# Side-chain chemistry at a nanobody interface with a bacterial GDSL esterase

The target is a bacterial protein of the GDSL-type esterase/lipase family. The site is a mostly helical surface, edged by loops, that mixes nonpolar, polar and charged side chains.

Target sequence: MIVLQGINDMIHDPRTKDPALFAAGYREFVARLHAKGIKVIGATITPIKGWSGYDEQLETTRQGINEFVRTSGVFDAVVDFDKAIQDPADPLKIKPEFDAGDHLHPSDAGNAALAAAVDLGTL

The binder is a 115-residue nanobody that begins as: QVQLQESGGGLVQAGGSLRLSCAASGSIKKAIFITWYRQAPGKQREWVATMFRGGGKVYASSVEGRFTLSRDNAKNTVYLQMNSLKPEDTAVYYCNLEARRKDYWGQGTQVTVSS

This is the structural model for those sequences.
Amino acid sequence: MIVLQGINDMIHDPRTKDPALFAAGYREFVARLHAKGIKVIGATITPIKGWSGYDEQLETTRQGINEFVRTSGVFDAVVDFDKAIQDPADPLKIKPEFDAGDHLHPSDAGNAALAAAVDLGTL
Amino acid sequence: QVQLQESGGGLVQAGGSLRLSCAASGSIKKAIFITWYRQAPGKQREWVATMFRGGGKVYASSVEGRFTLSRDNAKNTVYLQMNSLKPEDTAVYYCNLEARRKDYWGQGTQVTVSS
């Protein structure tokens, strides 16, 4: 069982920002793991507002990819990492205690919250 | 099986406008992504713009501010309004519809922008 989150692909390839490449990549990756008998949990991409590389189009892409993760049926199960660590006062941001300080990476507490979300969602 | 047909291409002077249509043979309401690409002779296919099911729209930097996506679910058609056209926009334009299990391609429509 593997948890798949696409945040690194989204932030390391900002020039293309072609959302269909994420869908194709997810389908290919899931197909490869299924051929090996491995189940895949799709995770939503966590909040990024305030990150130094943030822009509104990147946020729109994140929302579109998260809609794909939540609704596509590509994955064996879905875990909502976005919801697990978002700030209730501003859901586009990581909650301050879960933020490593750059509005992108989870703190130790943030990673514990993500792990807890996996444990509850997969069972 | 969904079939896609692009239309609305043609010859236009620089600074002009065109509206491309992508008509689907079935419902587009459940399409997760609807994407326009373009390909000029001798070049790789280039991403132009994507519309998400929730209504979000993203554009390549080369067309942002000049091109606008819209859709008409009742007609199963997506539109690309292209304003302030430049010779560099000359290409065959293709639409792609990403559905739950596979994607579908149209045959393309030629856009030629003369200087």

All structures here are predicted, and each judgment of binding is computed from them rather than measured. Numbering is sequential along each chain, without an antibody scheme, and residues are the binder's unless assigned to the target.

Initially, I32 and F33 of CDR1 lie against target F68, while framework Y37 and W47 meet target D18. CDR2 follows the helix bearing target T60 and E67, and CDR3 reaches target R27 and S72. Each candidate is compared with the baseline, the best design so far, and its edits are discarded unless it becomes the new baseline.

## CDR2 and the surface around target F68

With F to I at position 52, G to R at position 56 and E to L at position 98, the binder's predicted hold on the target tightens. I52 keeps target T60 and G64, exchanging target P19 and T61 for Q63. Where glycine offered no side chain, R56 forms a salt bridge with target E56 and hydrogen bonds to its backbone and to target T60. L98 trades a salt bridge with target R27 for nonpolar contact with target F68. The edits share the credit and form the new baseline.

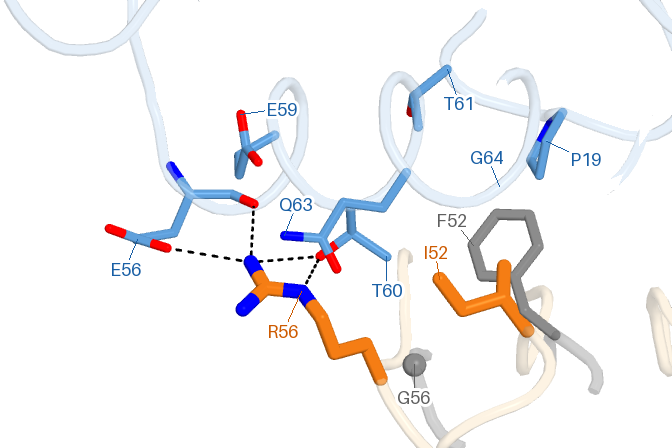
F to I at position 52 and G to R at position 56, with old side chains gray, new ones orange, and target residues, including E56, T60 and Q63, blue. Only one of the repeated predictions is pictured each time, with dashes for its possible hydrogen bonds; the text goes by what most predictions agree on, which may be fewer bonds.

When R to Y at position 53 is introduced into the baseline, predicted binding is weakened. Tyrosine still rests against target E67 but cannot form arginine's salt bridge, a plausible cost in this setting.

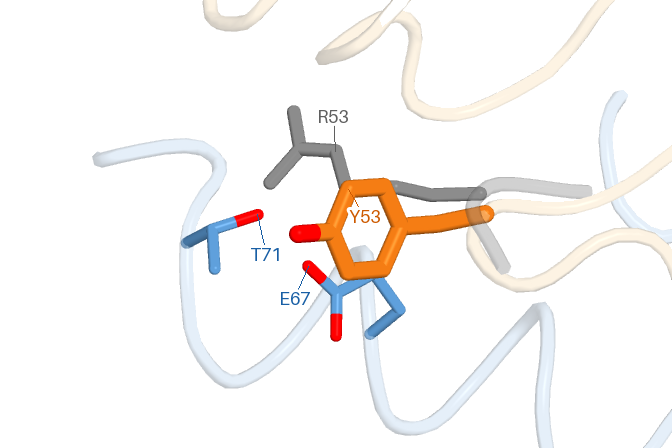
R to Y at position 53, beside target E67 and T71.

Computed affinity after F to Y at position 33, T to S at position 35 and T to V at position 50 stands far below the baseline's. No reliable binding arrangement emerges. Previously, F33 lay against target P19, A20, G64 and F68, and T50 hydrogen bonded to target D18. Burying a new hydroxyl at 33 or removing one at 50 could be responsible.

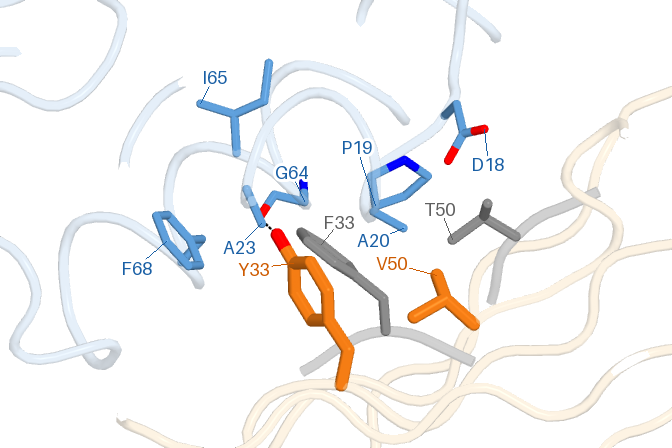
F to Y at position 33 and T to V at position 50, near target D18, P19 and F68.

With I to K at position 32, R to F at position 56 and R to G at position 101, the modelled hold loosens greatly, and the binder's placement becomes uncertain. Lysine brings charge where I32 touched target F68, and phenylalanine cannot reproduce the polar bonds of R56. Glycine may also slacken the loop where R101 bonded to target R27 and G73.

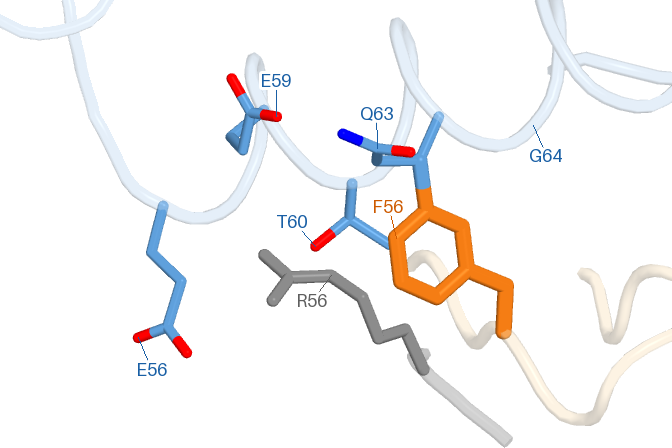
R to F at position 56, near target E56, T60 and Q63.

When F to L at position 33, L to Y at position 98 and D to Y at position 103 enter the baseline, predicted binding is severely weakened. No convincing complex forms. D103 only grazed target R27, whereas F33 and L98 both met target F68, so disturbed packing there seems the likelier cause.

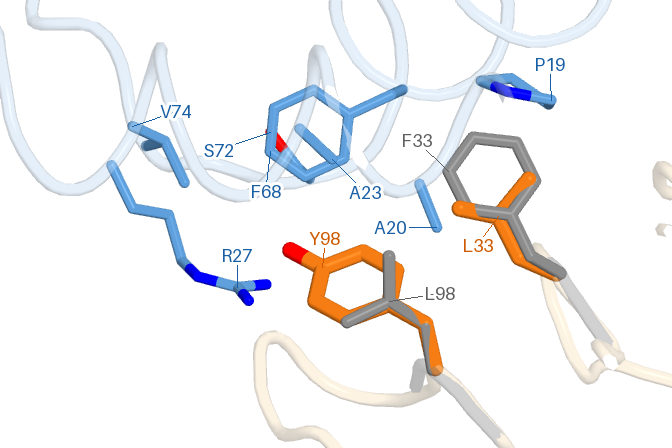
F to L at position 33 and L to Y at position 98, overlaid on the earlier pose near target P19 and F68.

Expected affinity after G to N at position 54 stands above that of the baseline. Glycine made no consistent contact, whereas the asparagine amide hydrogen bonds to target Q63, which probably explains the gain. This candidate becomes the baseline.

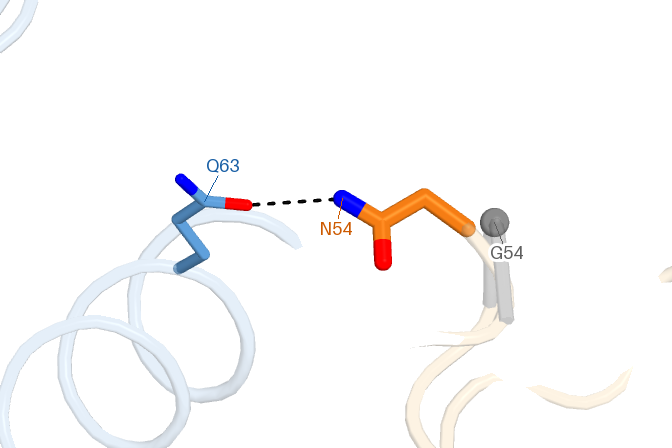
G to N at position 54, beside target Q63.

With I to R at position 32, T to L at position 50 and L to F at position 98, the predicted hold loosens sharply, leaving no trustworthy pose. Larger side chains may crowd target F68, which I32 and L98 both touched, and leucine lacks the hydroxyl that T50 offered target D18.

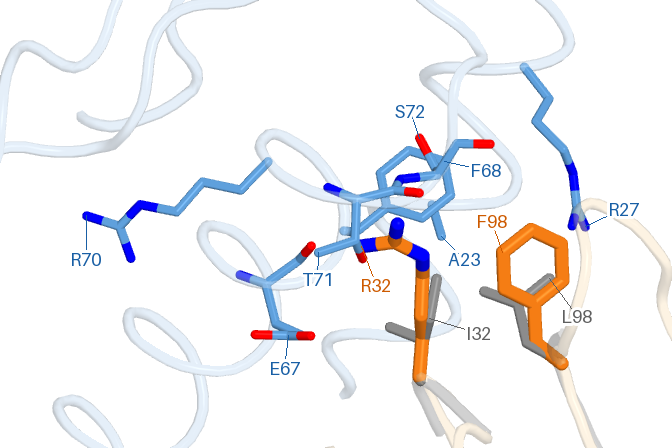
I to R at position 32 and L to F at position 98, overlaid on the earlier pose near target E67, F68 and S72.

## Along the helix from target E56 to E67

When R to Y at position 53 is introduced into the baseline that now carries N54, predicted binding is essentially unchanged. The salt bridge to target E67 again disappears while packing remains. That bridge thus appears dispensable here, although the contacts do not explain the difference from the earlier attempt.

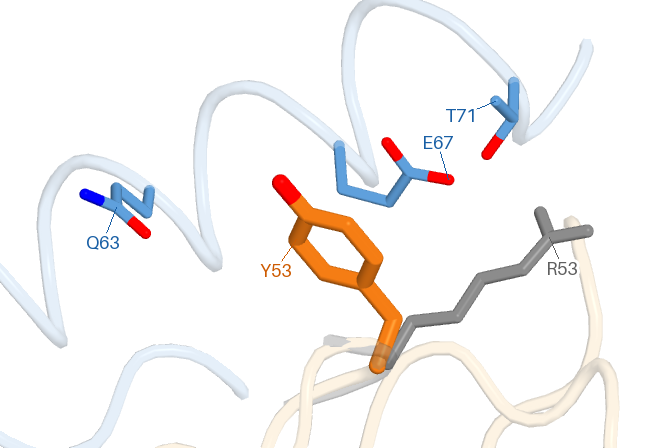
R to Y at position 53, with target Q63, E67 and T71.

Modelled affinity after I to N at position 52, R to S at position 56 and R to S at position 100 falls below the baseline's. N52 replaces packing along the helix with a hydrogen bond to the backbone of target T60. S56 loses the bonds to target E56 and T60, and S100 only skims target S72. The bond from N54 to target Q63 also goes, so several losses may contribute.

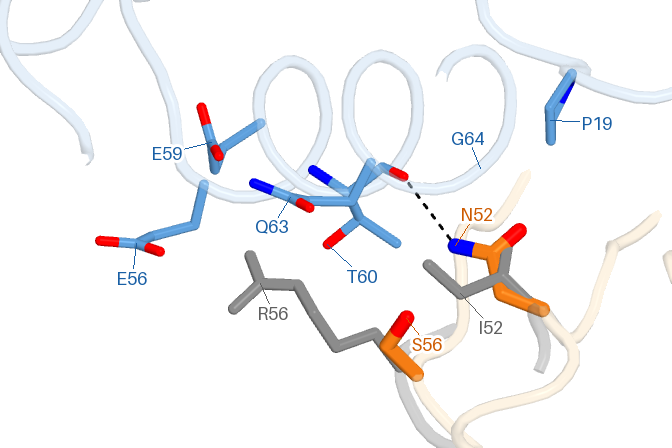
I to N at position 52 and R to S at position 56, near target E56, T60 and G64.

With F to N at position 33, T to Q at position 50 and K to H at position 57, the computed hold loosens drastically, and the binder cannot be placed with confidence. K57 was scarcely engaged, but F33 and T50 both covered target P19, whose nonpolar ring probably suits amides poorly.

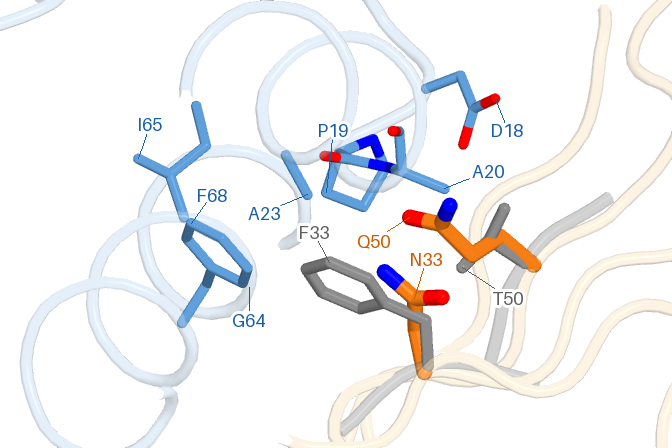
F to N at position 33 and T to Q at position 50, overlaid on the earlier pose near target D18, P19 and F68.

When R to A at position 56, Y to K at position 59 and K to R at position 102 are introduced, predicted binding is weakened. K59 preserves the backbone hydrogen bond to target Q57, and position 102 stays peripheral. Alanine still touches target T60 but loses arginine's polar bonds, the most likely cost.

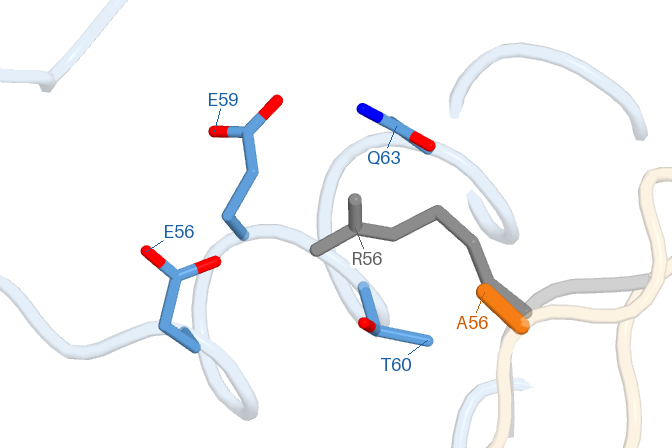
R to A at position 56, near target E56 and T60.

Predicted affinity after R to H at position 56 stands below that of the baseline. The shorter, largely neutral histidine finds a hydrogen bond to target Q63 but gives up target E56 and T60. This isolated edit suggests that arginine's reach and charge matter.

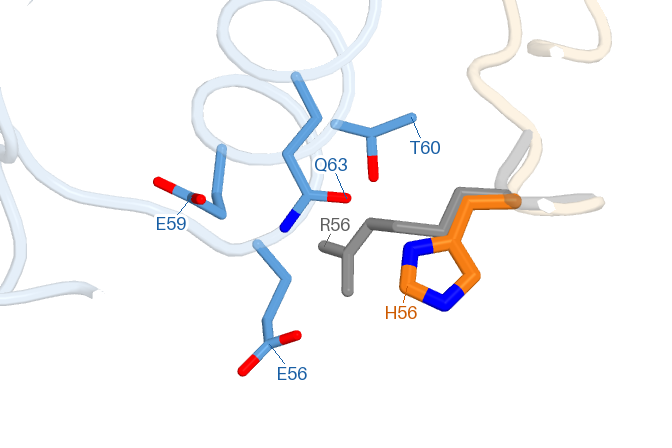
R to H at position 56, with target E56, T60 and Q63.

With R to Y at position 53, V to T at position 58 and D to E at position 103, the modelled hold tightens. Y53 meets target E67 without a salt bridge, T58 keeps target Q57 and T60 but leaves target K17, and E103 remains marginal. Elsewhere, F33 shifts from target A20 to F22, and Y37 gains packing against target D18 and a hydrogen bond to the backbone of target A20. T50 loses its bond to target D18, and I32 leaves target S72. The benefit may lie in this resettling, which no single edit can claim. All three pass into the baseline.

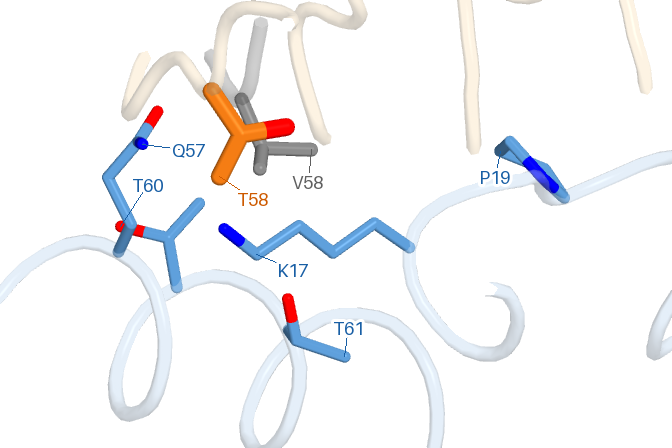
V to T at position 58, near target K17, Q57 and T60.

When R to K at position 56, Y to N at position 59 and R to I at position 101 are introduced, computed binding is weakened. N59 retains the backbone bond to target Q57, and I101 gains contact with target R27 and V74. Lysine touches target T60 but makes none of arginine's polar bonds, suggesting that positive charge alone is insufficient.

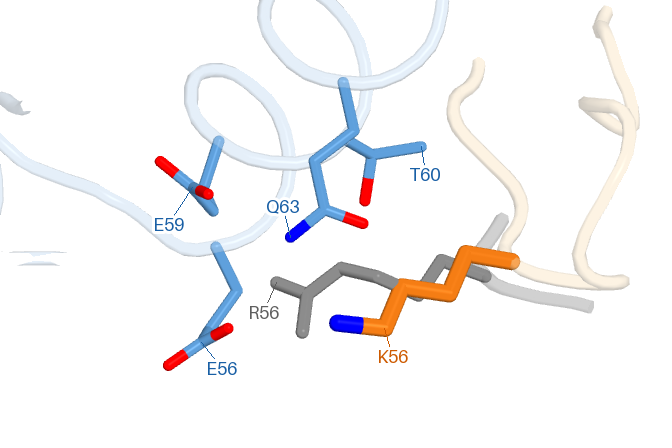
R to K at position 56, near target E56 and T60.

Expected affinity after F to L at position 33, R to L at position 56 and E to Y at position 103 lies far below the baseline's, with no dependable pose. E103 hardly met the target. The likelier damage is the joint loss of an aromatic ring against target P19, F22, G64 and F68 and the salt bridge to target E56.

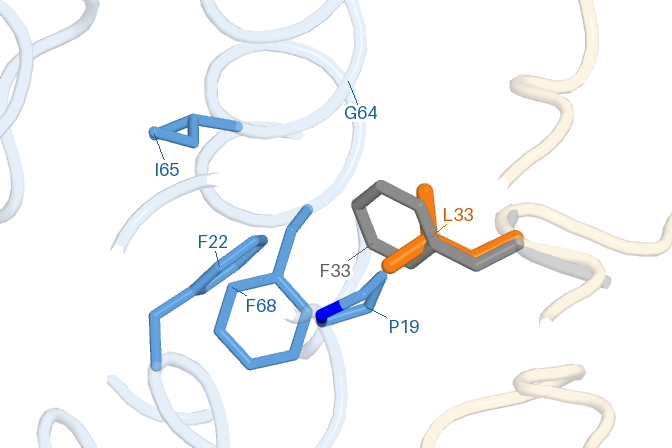
F to L at position 33, overlaid on the earlier pose among target P19, F22 and F68.

## Target E67 and the CDR3 edge

With Y to D at position 53, the predicted hold loosens greatly. Aspartate still touches target E67, but places one negative charge beside another. Since this is the only edit, repulsion is a persuasive explanation.

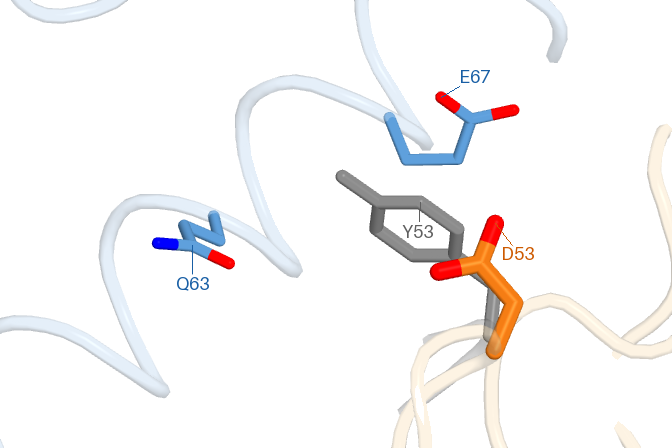
Y to D at position 53, beside target Q63 and E67.

When Y to N at position 53, R to G at position 100 and R to K at position 101 enter the baseline, modelled binding is weakened. N53 stays against target E67, position 100 remains marginal, and K101 gains contacts with target G73 and V74. However, Y37 loses target D18 and F33 loses target F22, which may outweigh those gains.

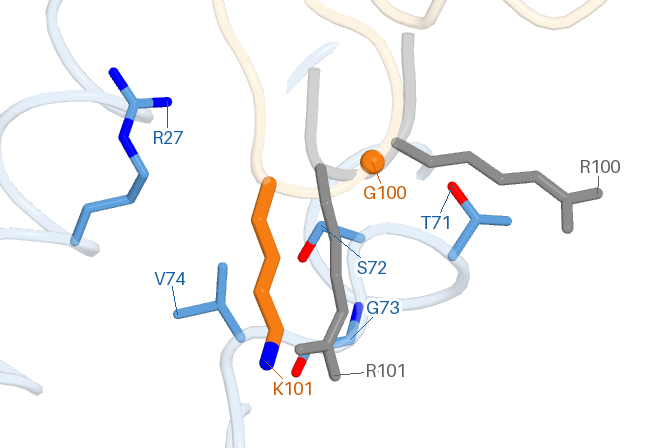
R to G at position 100 and R to K at position 101, near target S72, G73 and V74.

Computed affinity after I to V at position 52, Y to E at position 53 and R to L at position 101 stands far below that of the baseline. The smaller V52 keeps target G64 but loses target T60 and Q63, while E53 brings negative charge close to target E67. Repulsion and thinner packing probably outweigh the new contact of L101 with target G73 and V74.

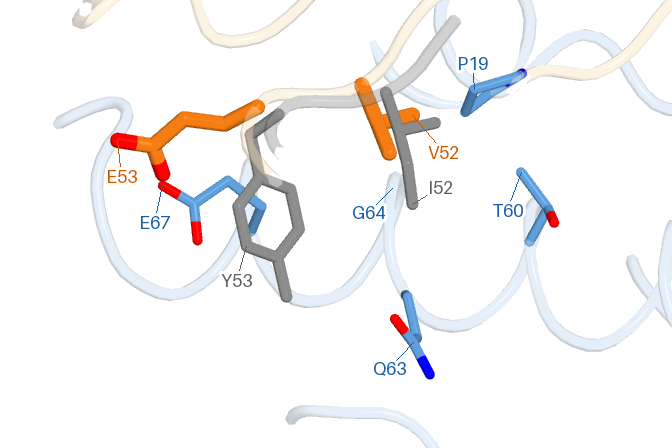
I to V at position 52 and Y to E at position 53, near target T60, G64 and E67.

With T to F at position 50, L to V at position 98 and R to Y at position 101, the predicted hold loosens. F50 and V98 still meet target P19 and F68 respectively, and Y101 stays peripheral. The unedited R56 loses its bond to the backbone of target E56 and its packing against target T60, perhaps because the altered bulk shifts the binder.

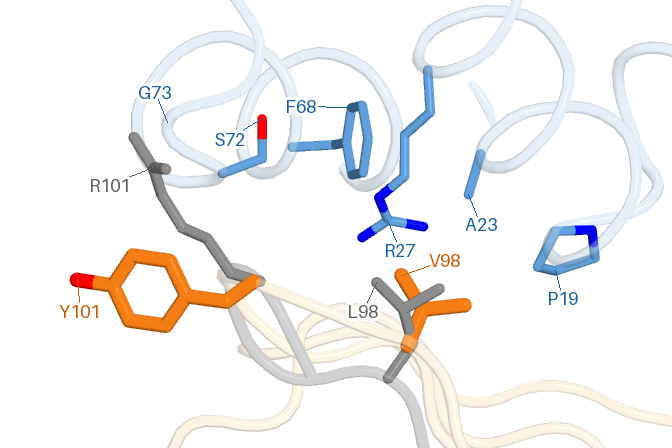
L to V at position 98 and R to Y at position 101, near target A23, R27 and F68.

## The interface as a whole

The best design carries I52, Y53, N54, R56, T58, L98 and E103. Its interface is confidently modelled, and it is predicted to bind far better than the starting nanobody.

Final sequence: QVQLQESGGGLVQAGGSLRLSCAASGSIKKAIFITWYRQAPGKQREWVATMIYNGRKTYASSVEGRFTLSRDNAKNTVYLQMNSLKPEDTAVYYCNLLARRKEYWGQGTQVTVSS

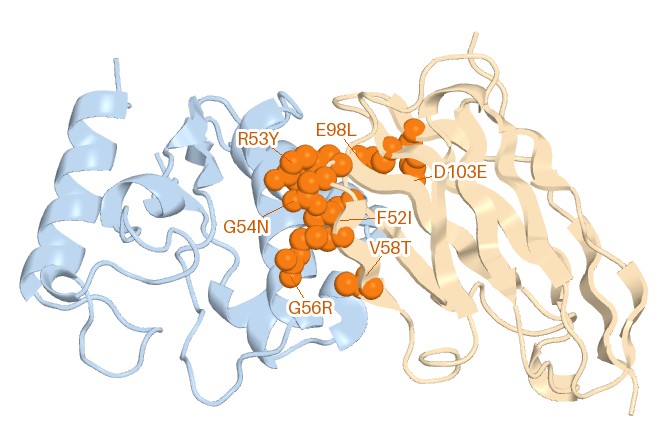
The final complex, with the target pale blue, the binder pale orange and side chains that differ from the start as orange spheres.

The predictions favor a binder that covers the nonpolar surface around target P19 and F68, using phenylalanine at 33, aliphatic side chains at 32 and 98, and a compact threonine at 50, with Y37 and W47 against target D18. Every candidate that alters position 32 or 33 fares very poorly, although always alongside other edits.

Along the target's helix, they favor isoleucine at 52 for packing, asparagine at 54 to bond with target Q63, and arginine at 56 to span target E56 and T60. Single edits support the choices at 54 and 56 most directly. T58 and the backbone at 59 meet target Q57, while position 53 accommodates tyrosine or arginine, depending on its surroundings. The predictions argue against replacing R56, against expecting extra packing at 101 to offset losses elsewhere, and especially against an acidic side chain at 53, next to target E67.